A binder at this site on the bacterial cytotoxin faced a mixed chemical problem: a cluster of arginines, a loop with two consecutive prolines, and a helical surface where leucines lay among glutamates. Charged groups need partners or water, whereas nonpolar ones tend to favor burial, and one nanobody (VHH) had to accommodate both.

The target sequence, possibly one domain of the toxin: MRVVLARQVVDFVRRLPPEPKRRLRRALRDLAAQKGDLRALEPPLEGYCRLRVGGYRGVFSYAKRATIECIFAEQRSVVYELLLERVLDRLRSGQE

The starting nanobody: EVQLVESGGGLVQAGGSLRLSCVASGIDLEGYMLAWYRQPPGNERDWVATILKDKWVYADSVKGRFTVSRDNAKNTLYLQMNSLEPEDTATYYCWDYDDLIWGQGTLVTVSS

Co-folded model of the target and the binder:
Amino acid sequence: MRVVLARQVVDFVRRLPPEPKRRLRRALRDLAAQKGDLRALEPPLEGYCRLRVGGYRGVFSYAKRATIECIFAEQRSVVYELLLERVLDRLRSGQE
Amino acid sequence: EVQLVESGGGLVQAGGSLRLSCVASGIDLEGYMLAWYRQPPGNERDWVATILKDKWVYADSVKGRFTVSRDNAKNTLYLQMNSLEPEDTATYYCWDYDDLIWGQGTLVTVSS
């Protein structure tokens, strides 16, 4: 499958020290073959999956034309904060 | 090892209130995305609410009646249930999205 990285993912990986940068780049490359520590997320996050790489997480989804879209990469709690904010934007009517 | 232990379930009359607790060990709840789910008798598990830090979201069926909160000092997640209806009868579970850990559940029975 083809992996597309959002700007946030590219910028985050670029900022990493050499060792975690190499590990995360490898994990994102392996994602094209659907390899790695991957899990589908439960509601209300259905449709998203997470990639675990040590203390880091990637959030991705499947798109048309055999494409994987990785939209966030960060340390664990930061990535889930980004994802929850994105989901809250979808559900905002009636949540406030 | 991460463990989640629910408590506070019981029998309550319709219109009543109940507070559930989920005590965690092996993680600090503040940094984790957690949820409450429920499984009505003979039915599938339904999502109730999710919390991460100071953000939360509720299923439409419980909005305005249920409130999720966290006490970081006690490492405990709460579900305050008000205006309970017979349809809220279920086993309630807490869930850790990152570690994929369910608790054992606590039964809530709402009588008419």
């Amino acid at each position: 499958m083809r992996v597309v990285l959002a700007r946030q993912v590219v910028d985050f990986v670029r900022r990493l020290p050499p060792e975690p940068k190499r590990r995360l780049r490898r994990a994102l490359r392996d994602l094209a073959a659907q390899k790695g520590d991957l899990r589908a997320l439960e509601p209300p996050l259905e449709g998203y999956c997470r990639l675990r790489v040590g203390g880091y997480r990637g959030v991705f989804s499947y798109a048309k034309r055999a494409t994987i879209e990785c939209i966030f990469a960060e340390q664990r709690s930061v990535v889930y904060e980004l994802l929850l904010e994105r989901v809250l934007d979808r559900l905002r009517s009636g949540q406030e | 090892e991460v463990q989640l232990v629910e408590s506070g379930g019981g029998l309550v009359q319709a219109g009543g209130s109940l507070r559930l607790s989920c005590v965690a060990s092996g993680i600090d709840l503040e940094g984790y995305m957690l949820a409450w789910y429920r499984q009505p008798p003979g039915n599938e598990r339904d999502w109730v609410a999710t919390i991460l830090k100071d953000k939360w979201v509720y299923a439409d069926s419980v909005k305005g009646r249920f409130t999720v909160s966290r006490d970081n000092a006690k490492n405990t997640l709460y579900l305050q249930m008000n205006s309970l209806e017979p349809e809220d009868t279920a086993t309630y579970y807490c869930w850790d999205y990152d570690d994929l850990i369910w608790g054992q559940g606590t039964l809530v029975t709402v009588s008419s």

Every structure and binding outcome here was computed rather than measured. Numbering is sequential along each chain, not by an antibody scheme. All mutations were in the binder, each made on the best design so far, called the template.

The first design combined T50S and V57P in CDR2 and was predicted to bind far more weakly. T50 had grazed target P44, and V57 had rested against target L88. No reliable complex emerged. Proline may have distorted the backbone, but its effect could not be separated from the serine's.

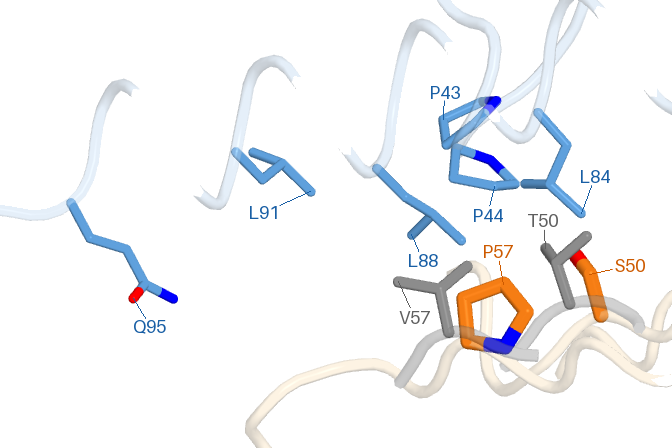
T50S and V57P near target P44 and L88, with old side chains in gray, new ones in orange and target residues in blue. Dashes in these pictures mark polar contacts in a single prediction; only those that persist from model to model count as bonds in the text.

Y58N in CDR2 with D98A in CDR3 had a strongly negative predicted effect. Y58 had lacked a steady contact, but D98 had formed salt bridges with target R50, R52 and R57 and a hydrogen bond to Y80. Removing a carboxylate from that arginine cluster was the likelier reason that no convincing binding geometry remained.

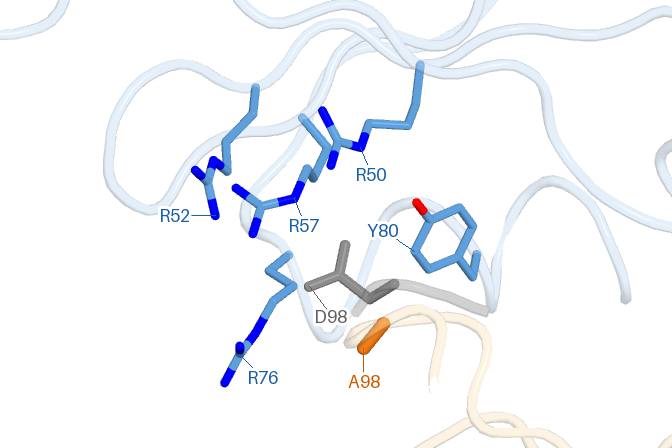
D98A among target R50, R52, R57 and Y80.

With G31D in CDR1 and D99N in CDR3, the nanobody was predicted to bind more tightly. Position 31 kept its backbone hydrogen bond to target R76, while position 99 went from a salt bridge with target R52 to a glancing contact. An acid near R76 may have helped, though the contacts did not explain the gain. Both mutations entered the template.

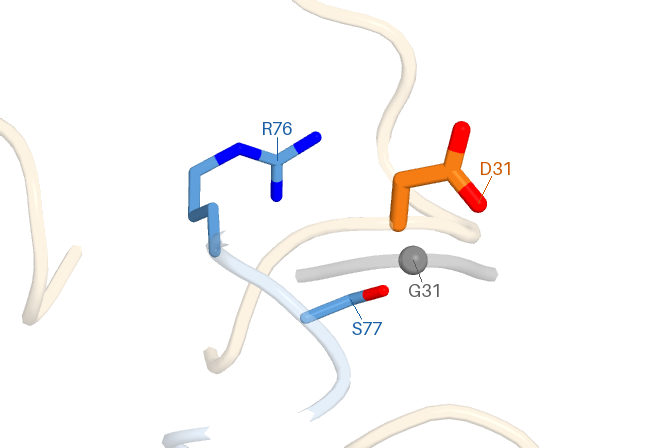
G31D beside target R76 and S77.

Pairing K55Y in CDR2 with L100E in CDR3 weakened predicted binding. Tyrosine replaced the salt bridge to target E85 with a hydrogen bond and lay against target E81, where binder K53 lost its packing. E100 gained a salt bridge to target R39, but the new charge pair apparently did not offset the other changes.

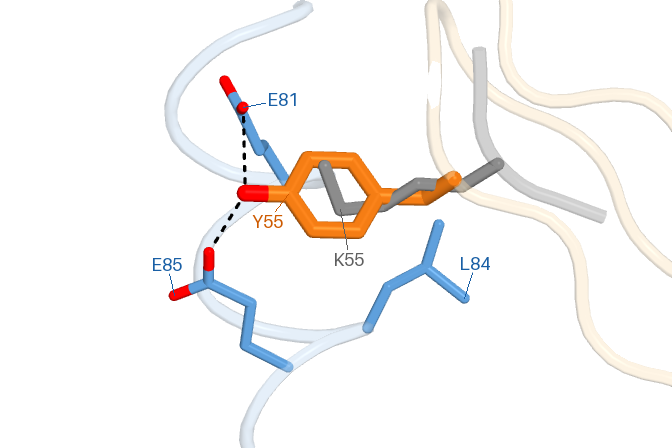
K55Y beside target E81, L84 and E85.

The predicted effect of Y32H in CDR1 with the reversion N99D was negative. Histidine still lay against target R76, although its smaller ring may have covered the arginine less well. D99 made no steady contact, so restoring the acid did not restore its earlier salt bridge to target R52.

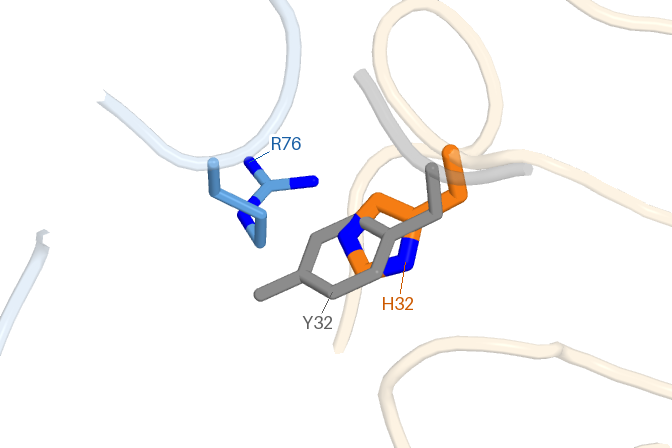
Y32H against target R76.

A design carrying D31E and, in CDR3, Y97L was predicted to bind more weakly. E31 preserved the backbone hydrogen bond to target R76. Y97 had covered target E42, P43 and L45 and hydrogen-bonded to the P43 backbone, whereas leucine, shorter and without a hydroxyl, only skimmed this loop. That loss was the more probable cause.

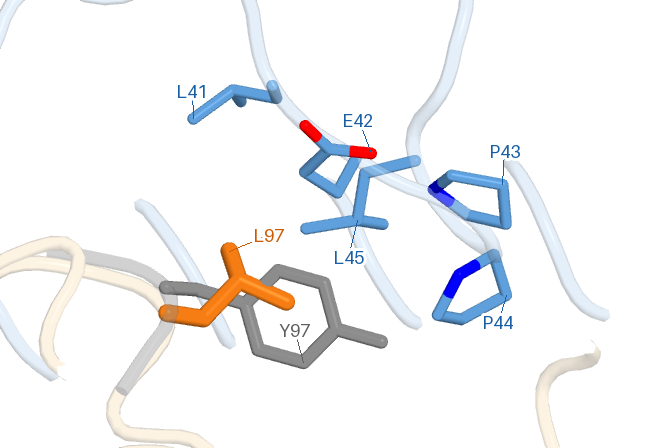
Y97L at the target loop from L41 to L45.

Y32W together with Y97R made predicted binding much weaker. The two tyrosines had engaged target R76 and the proline loop, respectively, and the mutant could not be placed with confidence. Extra bulk at one position and a new charge at the other could both have contributed.

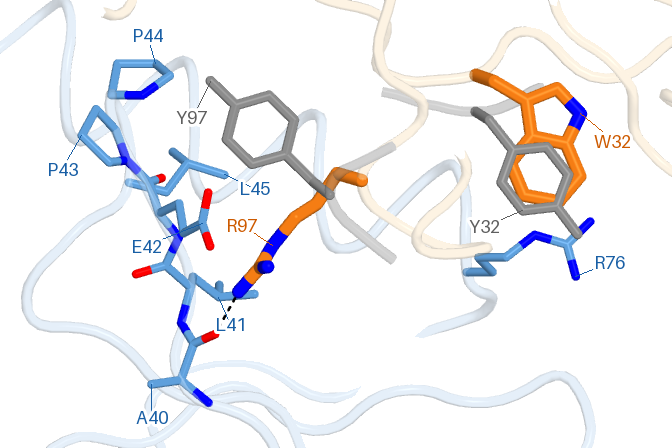
Y32W and Y97R with target R76 and residues A40 to L45.

Two CDR2 mutations, K53R and K55N, had a negative predicted effect. R53 retained the salt bridge to target E81. N55 gave up the one to target E85 and set a polar amide against L84 and L88, plausibly a poor trade. Elsewhere, binder Y97 lost contact with target L45, and binder D98 lost its backbone hydrogen bond to target R50.

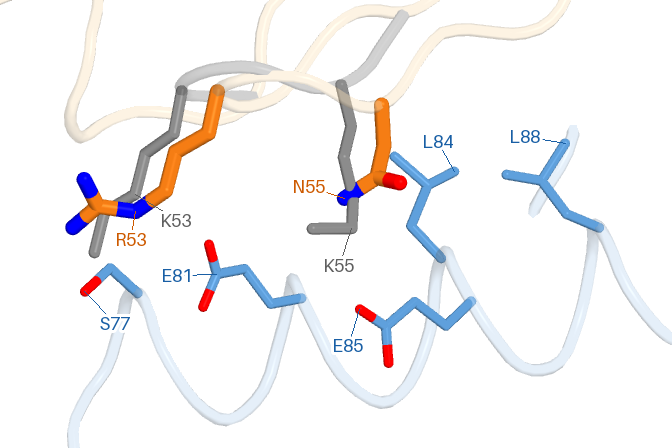
K53R and K55N near target E81, L84, E85 and L88.

The CDR3 pair D98Q and N99Q was predicted to bind far more weakly. N99 had hardly engaged the target, while D98 in this template had paired with target R50 and R57. No dependable complex was obtained, probably because neutral glutamine could not replace those salt bridges.

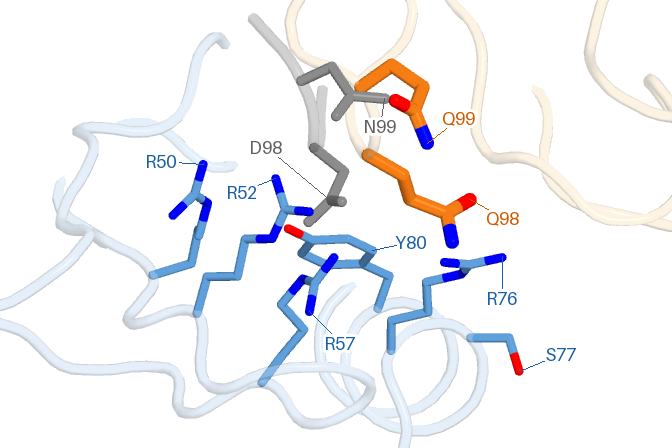
D98Q and N99Q near target R50, R52 and R57.

For D31G with D98E, the predicted effect was strongly negative. Glycine had supported the backbone hydrogen bond to target R76 in the starting design, so suspicion fell mainly on E98. Its placement was uncertain, but the result suggested that the arginine cluster required aspartate's shorter reach as well as its charge.

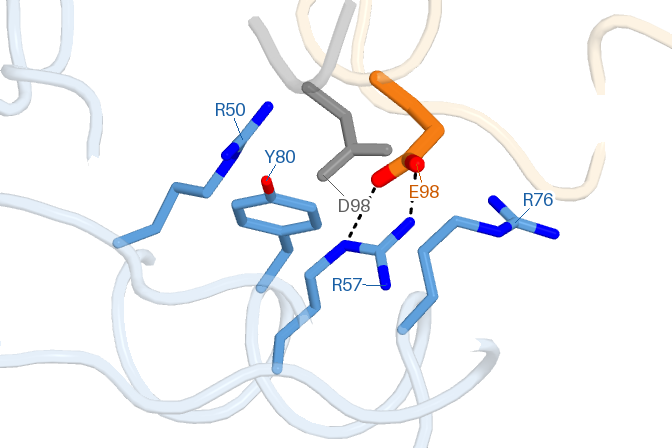
D98E among target R50, R57, R76 and Y80.

Combining Y32E with Y97L gave weaker predicted binding. E32 formed a salt bridge with target R76, as did binder D98. L97 settled against target L41 and Y80, abandoning the tyrosine's contacts with E42, P43 and L45. The added charge pairs seemingly did not make up for removing two aromatic rings.

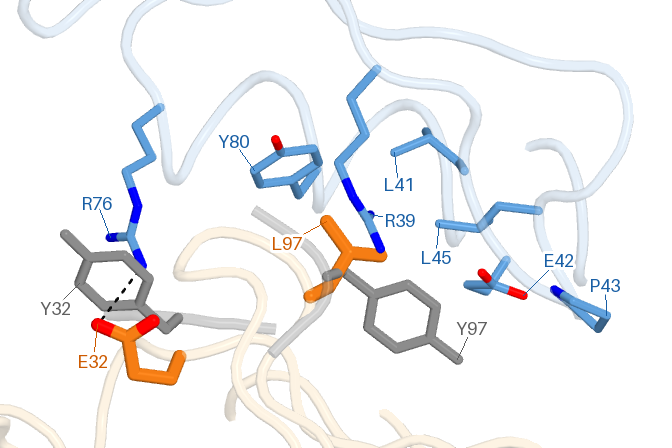
Y32E and Y97L with target L41, P43, R76 and Y80.

D31Q and M33Y in CDR1 sharply weakened predicted binding. D31 had bonded to target R76 through the backbone, and M33 had nestled against target L45 and Y80. A rigid tyrosine may have been too large for that space, but there was no trustworthy complex in which to check.

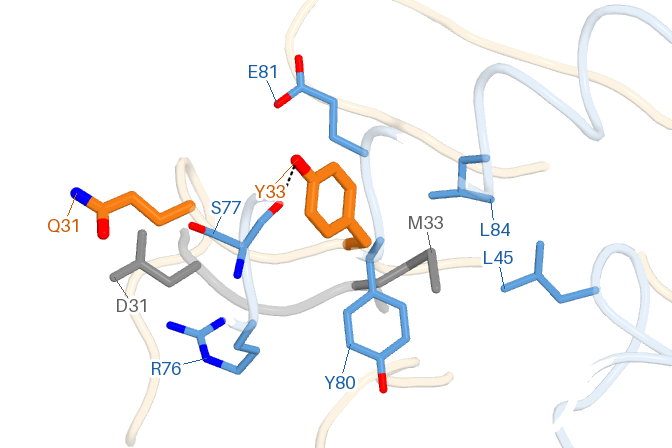
D31Q and M33Y near target L45, R76 and Y80.

On its own, Y97R was predicted to bind more weakly. Arginine formed a salt bridge with target E42, but lost the hydrogen bond to P43 and brought positive charge close to target R39 and R50. Repulsion and poorer coverage of the loop probably outweighed the new pairing. The milder loss than in the earlier double mutant implied that Y32W had added harm there.

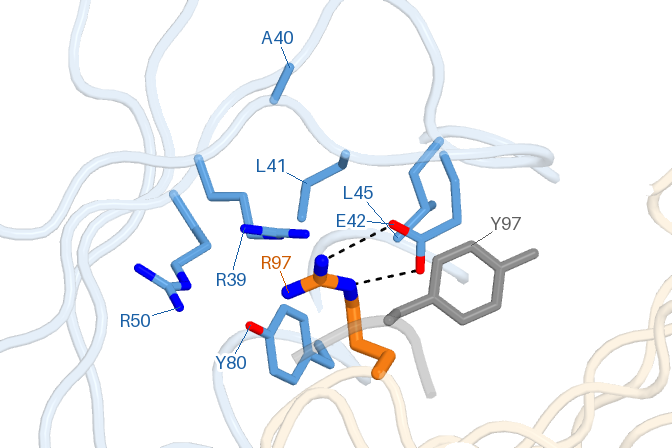
Y97R near target R39, E42 and R50.

M33L in CDR1 with K55I in CDR2 had a positive predicted effect. Position 33 shifted from target L45 and Y80 to Y80 and L84. I55 surrendered the salt bridge to target E85 and lay against both L84 and L88. Matching the helix's leucines with aliphatic side chains probably helped, although neither mutation was isolated. Both were carried forward.

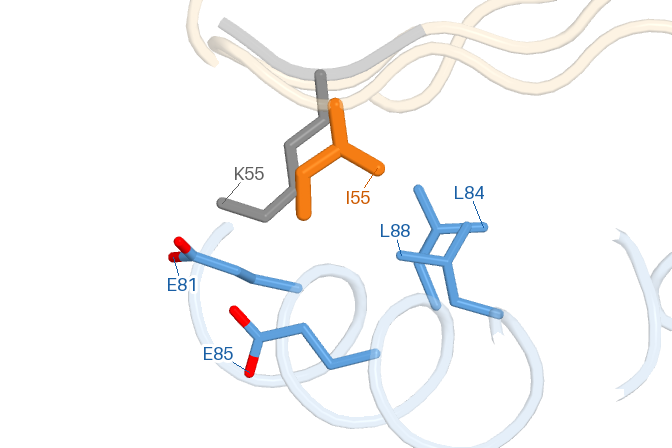
K55I beside target L84, E85 and L88.

The single CDR3 mutation L100G tightened predicted binding. Leucine had leaned on target R39, which glycine scarcely reached, and binder D98 gained packing against target R57. Less bulk or a freer backbone may have let CDR3 sit better in the arginine cluster. This design became the template.

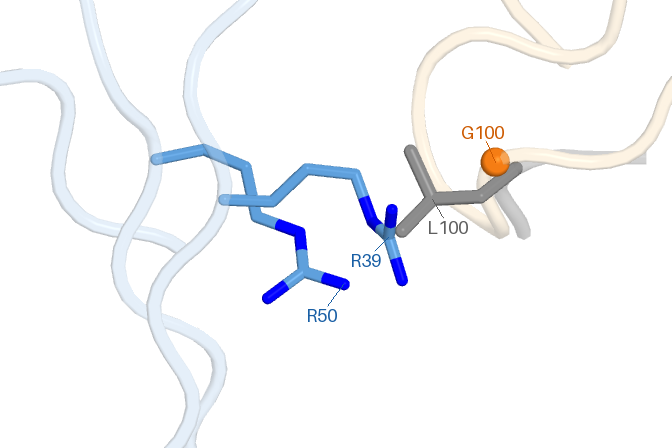
L100G near target R39 and R50.

The reversions L33M and I55K weakened predicted binding. K55 regained its salt bridge to target E85 but left L88, and M33 moved from target L84 back to L45. Binder L52, W56 and V57 also lost their respective contacts with target L84, R92 and L91, suggesting that the aliphatic pair helped seat CDR2 along the helix.

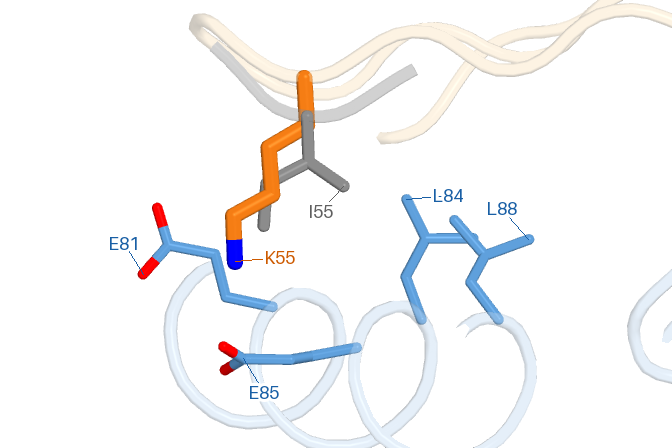
I55K beside target L84, E85 and L88.

I55F alone had a negative predicted effect. Phenylalanine lay against target E85 instead of L84 and L88, and binder W56 lost its backbone hydrogen bond to target R92. Shape therefore appeared to matter here as well as hydrophobicity.

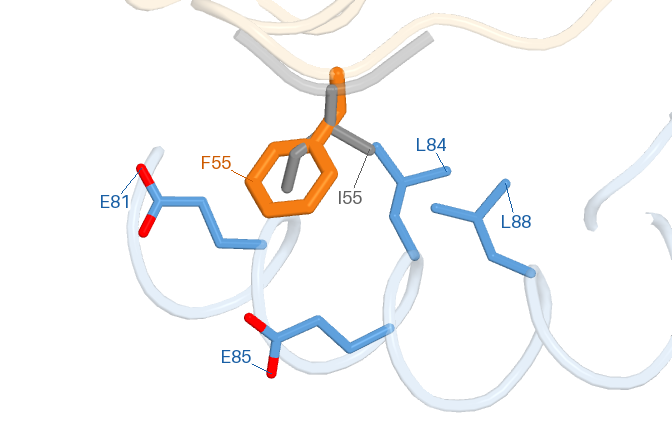
I55F near target L84, E85 and L88.

L29V in CDR1 with K53N in CDR2 left predicted binding about the same. Neither residue at position 29 made a steady contact. N53 lost the salt bridge to target E81 and the hydrogen bond to S77, and other CDR2 contacts loosened. A new salt bridge from binder D31 to target R76 may have compensated. The template was retained.

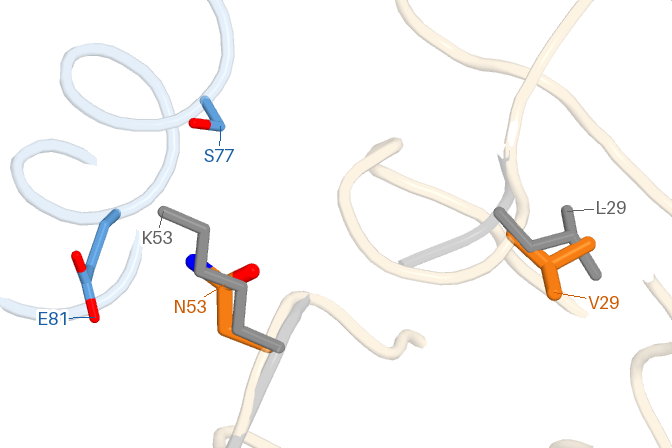
L29V and K53N with target S77 and E81.

The predicted effect of W56T and V57I in CDR2 was roughly neutral. T56 lost the backbone hydrogen bond to target R92. Position 57 moved from target L91 to L88, which binder I55 released, so one nonpolar contact may have substituted for another. Neither mutation was kept.

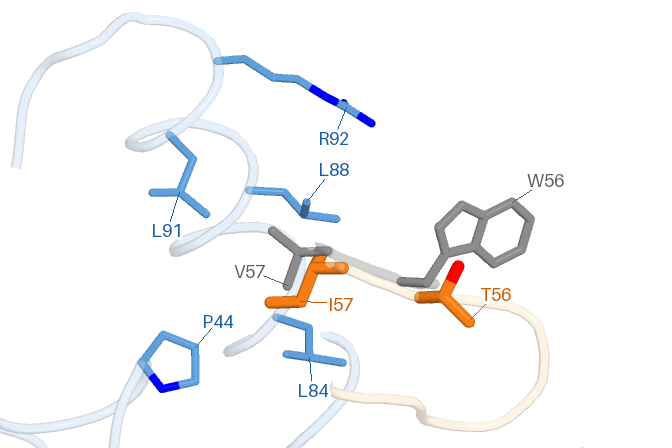
W56T and V57I near target L88, L91 and R92.

The best design overall carried G31D, M33L, K55I, D99N and L100G. It had a confidently modelled interface and was predicted to bind far more tightly than the starting nanobody.

Its sequence: EVQLVESGGGLVQAGGSLRLSCVASGIDLEDYLLAWYRQPPGNERDWVATILKDIWVYADSVKGRFTVSRDNAKNTLYLQMNSLEPEDTATYYCWDYDNGIWGQGTLVTVSS

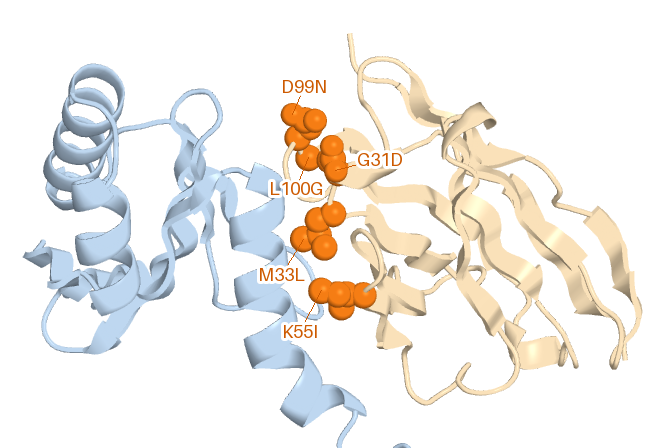
The final complex, with the target in pale blue, the binder in pale orange and side chains that differ from the start as orange spheres.

Taken together, the predictions favored aspartate at binder position 98, facing target R50, R57 and Y80, and tyrosine at 97, covering the proline loop. Every design that replaced D98, even with glutamate, fared much worse, though each carried a second mutation. Nearby, glycine was preferred to leucine at 100. Against target Y80, L84 and L88, the favored pair was the aliphatic L33 and I55. Binder D31 and Y32 met target R76, while framework Y37 and W47 contacted the proline loop but were never varied.

The predictions argued against arginine or leucine at 97 and phenylalanine at 55. Less directly, they also disfavored polar residues at 55, tyrosine at 33, proline at 57 and replacing Y32. An extra salt bridge was no assurance of tighter predicted binding: outside the arginine cluster, side chains that fitted the surface were generally favored over those that merely matched its charge.